Client: The target is Immunity protein 22, from Bacillaceae.

Target sequence: MEKQGMVSIWLGNIKTQNQLEKYVNLTYDEDGESIPSKFFVDFSIDMDETDEDFIEKAVLEEKSDNISALLEGCSYEEIILPKIRGYVNVNKLYNAVILIYNFEYEDLVNSFEDFDYITSTSYLQ

Starting minibinder: RSEPERLFELFKELFEAGDYKKLNELAAQFPNSTVEFREDSGRVLVAKFRENGTFTRFVDRPPPPQ

The predicted pose of the binder on its target:
Amino acid sequence: MEKQGMVSIWLGNIKTQNQLEKYVNLTYDEDGESIPSKFFVDFSIDMDETDEDFIEKAVLEEKSDNISALLEGCSYEEIILPKIRGYVNVNKLYNAVILIYNFEYEDLVNSFEDFDYITSTSYLQ
Amino acid sequence: RSEPERLFELFKELFEAGDYKKLNELAAQFPNSTVEFREDSGRVLVAKFRENGTFTRFVDRPPPPQ
């Protein structure tokens, strides 16, 4: 659901930044209407509850199972990491990160193919 | 297209091709740990490098929410 001050976090595996962009980014038809990406379909995310301008993506050169390493360089990491470090247990190697700001995912789908929903938390102090 | 945008596209192409030797050689020409391209929308595309100049990640950051 749209929720000011919340961020929803996914981790996954993908070969390249362009493939992550194709997986996540919305496209538009000839009339300019938004078409949900495969990521939105896979996790049953309603586009009307999100804002495309609040989607952050990252791809690492090497896989990691360290949540601090995975979120390094992402927006608000200094606020997010202390809040989740105590309960998020990353037991897989990942190289890709998806963040949706001002959106609280209701964890309808925990995992789909190469991506896992991890948690939602506040990015506000 | 602008020079920073062309440079960022070149980094992306080299990463996708798996040409890390060329990517690191290109990165060595930039003494900073990051190369950023800011779009007119406020979205920022970032390539990050270790202190020794080796590539670590791409980040696509939206404009700051609120």

Consultant: Every structure and binding outcome here is computed, and none has been measured.

Client: Will R50H, in a binder loop, let it engage the target more strongly?

Consultant: No, less strongly, the predictions say. Neither version settles into a reliable pose, so contacts cannot explain why. The start remains the working design.

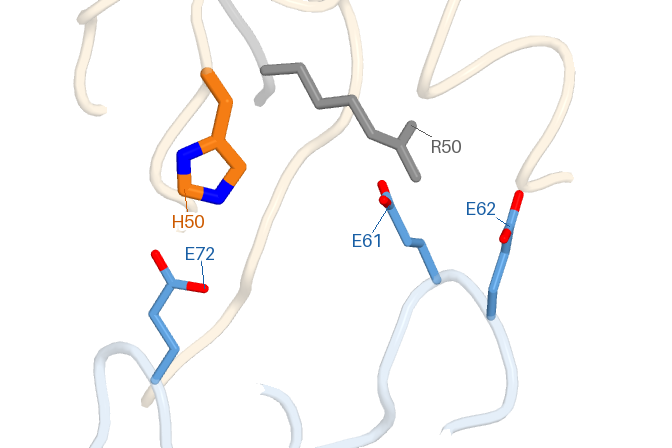
R50H near target Glu61, Glu62 and Glu72, with the old side chain gray, the new one orange and target residues blue. Each close-up shows one of several predicted models, with close polar atoms joined by dashes; the description keeps to bonds found in a majority of the models.

Client: Is D60Q, on the binder's third strand, a gain-of-affinity swap?

Consultant: No, it reduces predicted affinity. Losing the negative charge may matter, but both poses are too uncertain to tell. Asp60 stays.

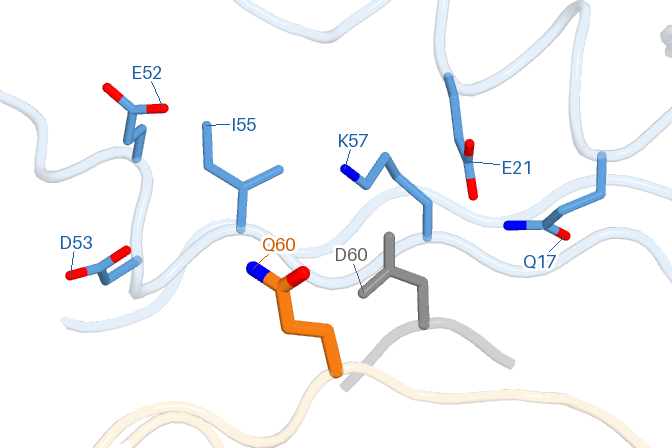
D60Q with target residues including Gln17, Glu21 and Lys57.

Client: E16D shortens a side chain in the binder's first helix, where contacts are so far uncertain. Should it be considered a downgrade?

Consultant: No, it is a large predicted upgrade and joins the working design. A well-defined pose appears, with Asp16 against target Thr16 and Gln17, hydrogen bonding to the backbone of Gln17 and Asn18. Those two begin a target helix, where exposed backbone NH groups welcome a negative charge. The shorter acid probably places its charge just where it can cap that helix.

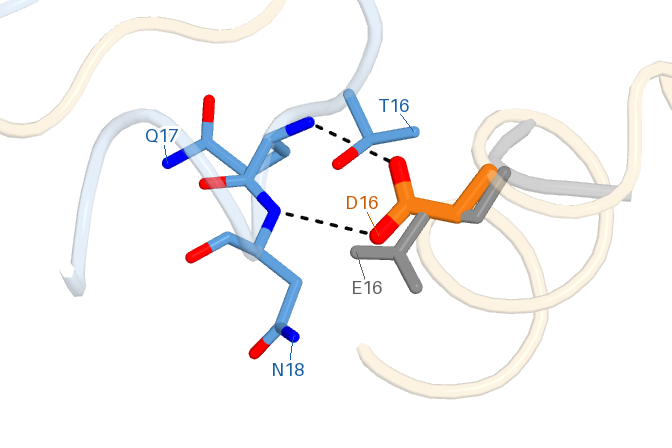
E16D beside target Thr16, Gln17 and Asn18.

Client: Binder Arg61, on the third strand, rests against target Glu56. Does R61W undermine what the working design does well?

Consultant: Yes, severely in the predictions, so the swap is dropped. The binder no longer has a dependable placement. A bulky, neutral ring probably suits this acidic neighbor poorly.

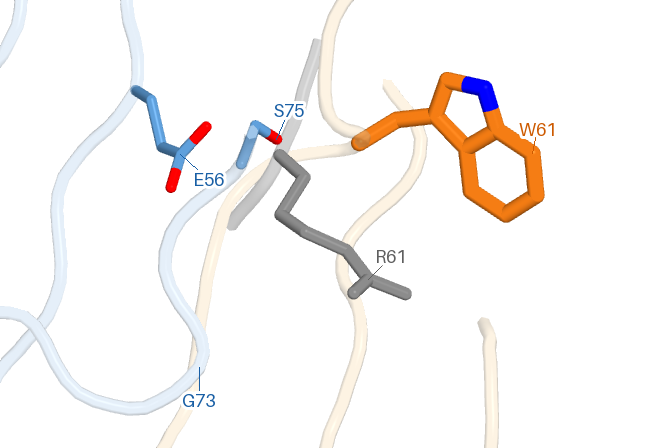
R61W with target Glu56, Gly73 and Ser75.

Client: Does R61K, at that same contact with target Glu56, improve binding?

Consultant: Yes, predicted binding improves greatly, and Lys61 is carried forward. It still touches target Glu56 and adds a hydrogen bond to the backbone of target Gly73. A slender, positive side chain seems to fit better than arginine's broad tip or tryptophan's ring.

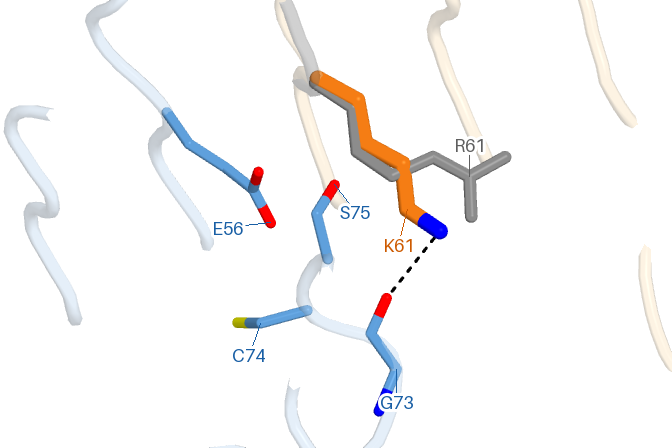
R61K among target Glu56, Gly73, Cys74 and Ser75.

Client: Phe55, in a binder loop, lies against target Glu61. Will F55L let the binder engage more strongly?

Consultant: No, far less strongly as modelled, so Phe55 stays. Leucine only grazes target Glu61, and binder Phe15, Arg43 and Lys48 lose contacts with target Thr16, Ile55 and Gly73, respectively. The ring may help seat the whole binder.

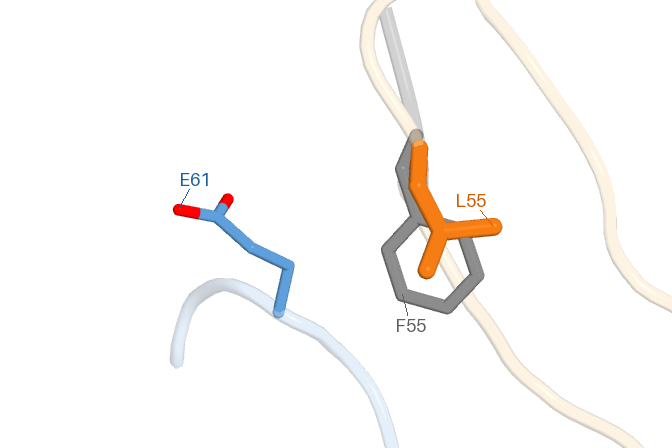
F55L next to target Glu61.

Client: The binder's last residue, Gln66, just brushes target Gln4. Is Q66A a gain-of-affinity swap?

Consultant: No, computed affinity is essentially unchanged, and Gln66 stays. Alanine's backbone hydrogen bonds to target Gln4, and binder Arg43 gains a bond to the backbone of target Glu52. Neither appears to add much.

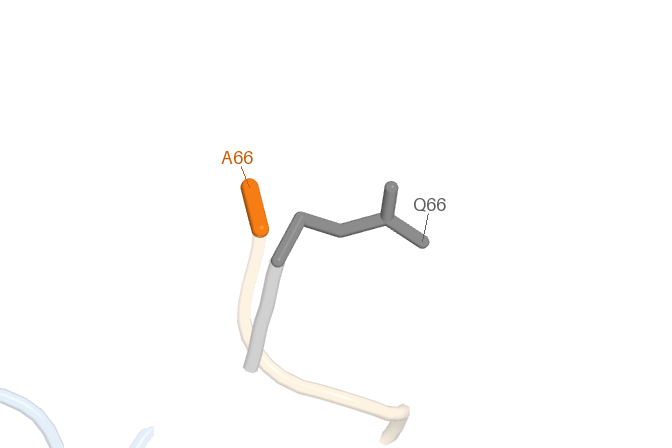
Q66A, with no target residue close enough to be drawn.

Client: Binder Asp16 bonds to the backbone of target Gln17 and Asn18. Is the D16S variant a downgrade?

Consultant: Yes, a large predicted downgrade, so Asp16 remains. Serine hardly reaches target Thr16, Gln17 or Asn18. Binder Phe15 also leaves target Thr16, and binder Arg43 loses its bond to target Ile55. Serine is probably too short for the cap, and it lacks the charge.

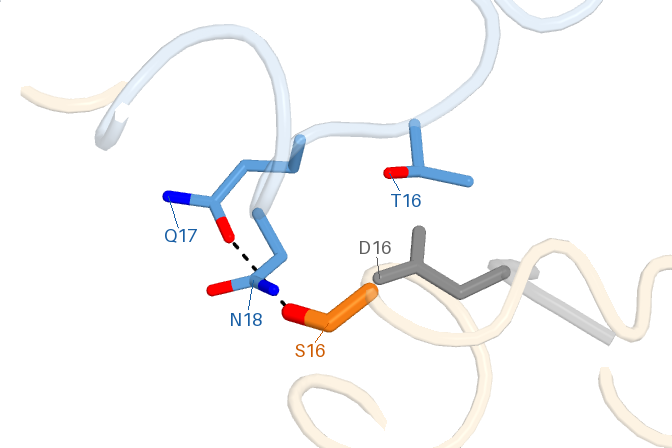
D16S with target Thr16, Gln17 and Asn18.

Client: Thr56, on the binder's third strand, pairs backbone to backbone with target Glu61. Does T56D undermine the working design?

Consultant: No, it builds on it, with a large predicted gain, and is kept. The pairing persists, binder Arg43 bonds to the backbone of target Glu52, and binder Pro62 meets target Asp53. Yet Asp56 sits near the like charge of target Glu72, which loses its salt bridge to binder Arg57. The binder may settle differently overall, but these mixed changes don't clearly explain the gain.

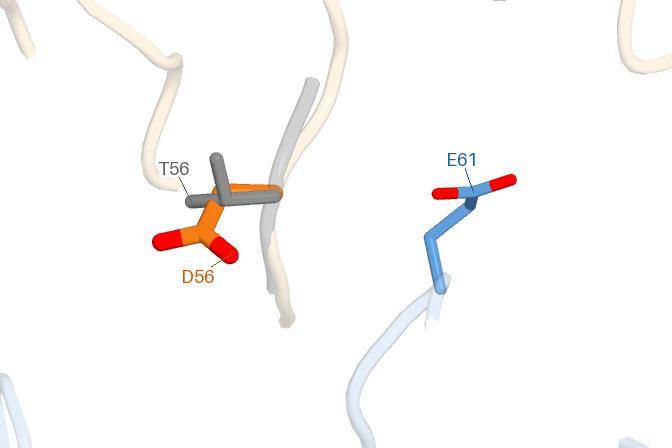
T56D alongside target Glu61.

Client: Binder Gln66 now bonds through its backbone to target Gln4. Does Q66H improve binding?

Consultant: No, it is predicted to be roughly neutral and is left out. Histidine lies against target Tyr76 and hydrogen bonds to it. Meanwhile, binder Pro62 loses target Asp53 and Ile55, and binder Arg43 shifts a bond from target Glu52 to Asp53. These changes may cancel, or the chain end may matter little.

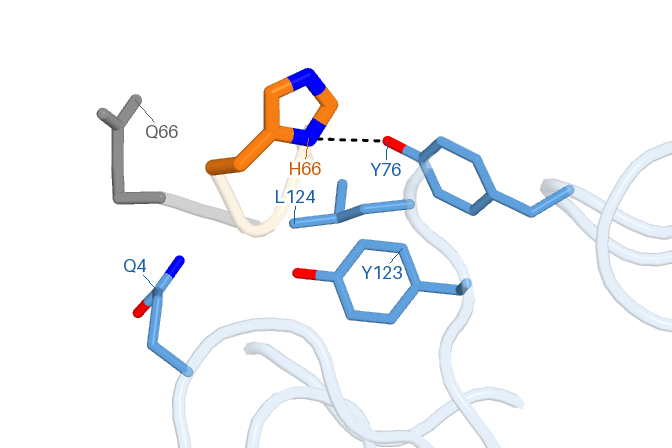
Q66H near target Gln4, Tyr76, Tyr123 and Leu124.

Client: Lys12, in the binder's first helix, touches target Gln17 and forms a salt bridge with target Glu21. Will K12V let the binder engage more strongly?

Consultant: No, about as strongly by prediction, so Lys12 stays. Valine keeps the contact with target Gln17 without the salt bridge, suggesting that this charge pair contributes little.

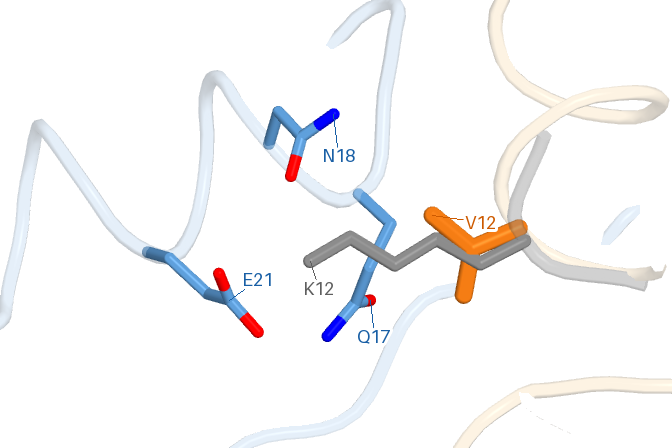
K12V facing target Gln17, Asn18 and Glu21.

Client: Lys48, on the binder's second strand, sits against target Gly73. Is K48Y a gain-of-affinity swap?

Consultant: No, expected affinity is about the same, and Lys48 is retained. Tyrosine keeps the contact and adds a hydrogen bond to that glycine's backbone. Such a bond may merely replace one made with water.

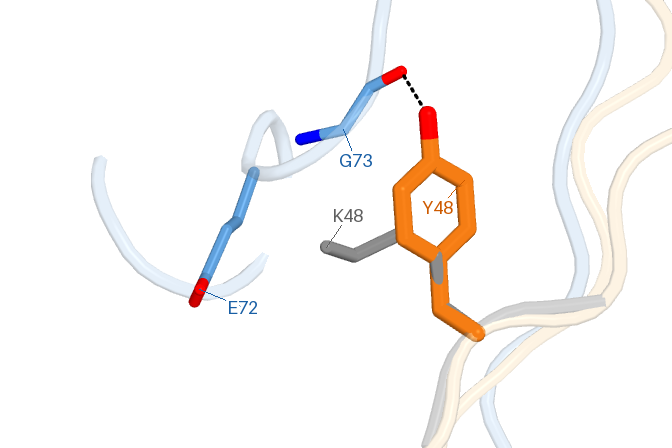
K48Y beside target Glu72 and Gly73.

Client: Val59, on the binder's third strand, nestles against target Glu56 and Ala58. Should V59K be considered a downgrade?

Consultant: Yes, a predicted downgrade, so Val59 stays. Lysine instead reaches target Gly73 and bonds to its backbone. Binder Arg57 trades close packing with target Glu72 for a salt bridge, and binder Pro65 loses target Tyr101. Compact, branched valine favors strands and probably fits this spot more snugly.

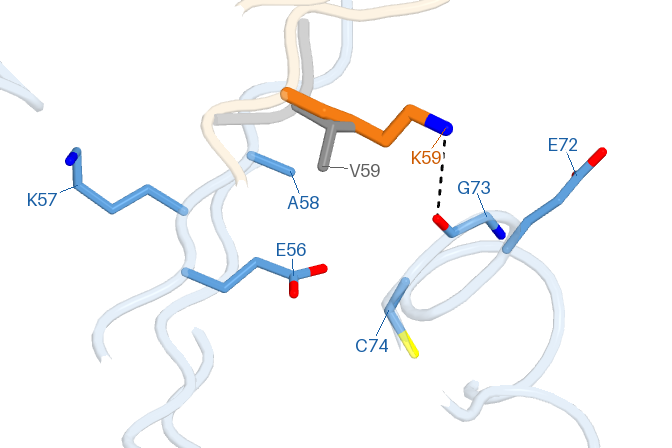
V59K with target residues including Glu56, Ala58 and Gly73.

Client: Back at binder Asp16, which holds the start of the target helix, does D16N undermine the working design?

Consultant: Yes, modelled binding weakens, and Asp16 is kept. Asparagine preserves the bonds to the backbone of target Gln17 and Asn18 and adds another to Asn18, while binder Arg43 and Pro62 lose target Glu52 and Asp53, respectively. Since its shape resembles aspartate's, the missing charge is the likely cause. Together with glutamate and serine, it suggests that both length and charge count.

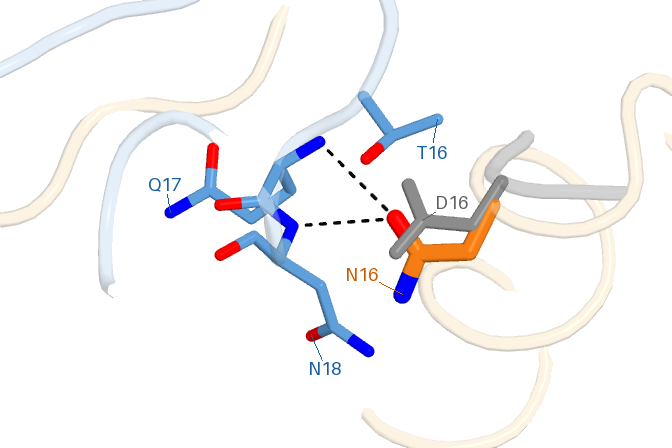
D16N against target Thr16, Gln17 and Asn18.

Client: Phe15, in the binder's first helix, contacts target Thr16, Val59 and Glu61. Does F15R improve binding?

Consultant: No, it makes predicted binding much worse, so Phe15 stays. No trustworthy pose remains to inspect. Flexible, charged arginine presumably cannot replace a ring covering the nonpolar target Val59.

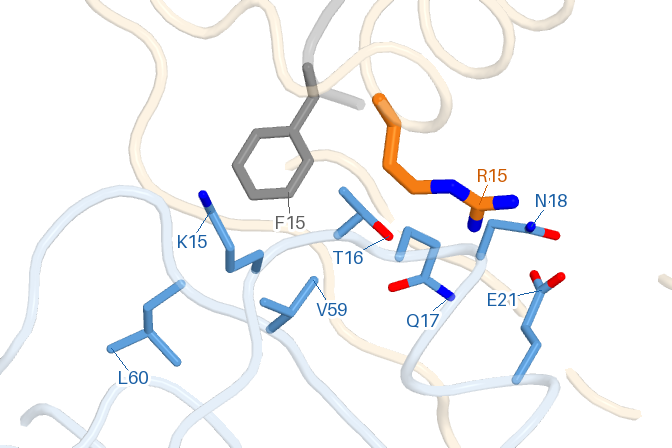
The F15R variant laid onto the earlier design's pose, near target Thr16, Gln17 and Val59.

Client: Arg57, on the binder's third strand, lies against target Leu60 and Glu72 and bonds to the backbone of target Ala69, Leu70 and Glu72. Will R57Y let the binder engage more strongly?

Consultant: No, far less strongly in the predictions, and the swap is rejected. The binder's placement becomes uncertain. Arginine can donate hydrogen bonds to several backbone carbonyls at the end of a helix, which tyrosine's lone hydroxyl probably cannot match.

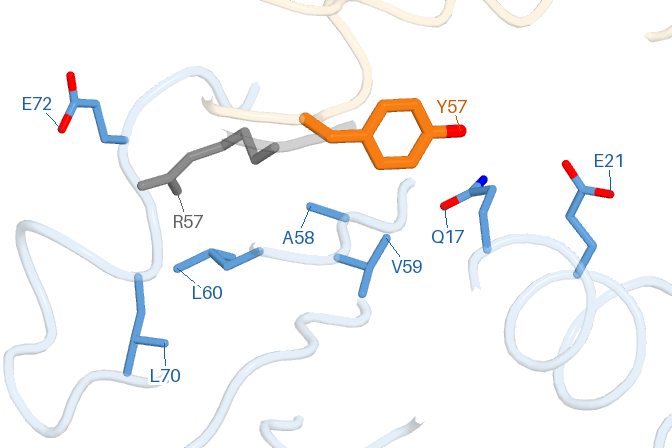
The R57Y variant laid onto the earlier design's pose, near target Leu60, Leu70 and Glu72.

Client: Which variant ranks highest overall?

Consultant: The one combining E16D, T56D and R61K. It has a confidently predicted interface and ranks far above the start.

Final sequence: RSEPERLFELFKELFDAGDYKKLNELAAQFPNSTVEFREDSGRVLVAKFRENGTFDRFVDKPPPPQ

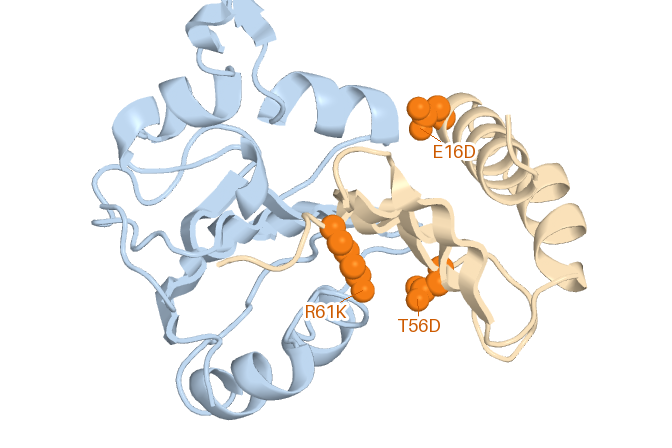
The whole final complex, with the target pale blue, the binder pale orange and side chains that differ from the start as orange spheres.

Client: What does this target want from a binder?

Consultant: The predictions favor a binder strand paired along the target's own, with the backbones of binder Asp56, Phe58 and Asp60 meeting target Glu61, Val59 and Lys57. Around it, they favor binder side chains that grip exposed target backbone: a short acid at 16, arginine at 57 and lysine at 61. For packing, they prefer aromatic rings at binder positions 15 and 55 and compact valine at 59. Aspartate beats threonine at 56, for unclear reasons.

Binder Arg50 and Asp60 also look worth keeping. In the final model, the first forms salt bridges with target Glu61 and Glu62, and the second with target Lys57. Binder positions 12, 48 and 66 tolerate the swaps tried.

The predictions argue against lengthening or neutralizing binder Asp16, putting positive charge at 15 or 59, shrinking 55, or placing aromatic rings at 57 or 61. An extra hydrogen bond alone is no assurance of better predicted binding.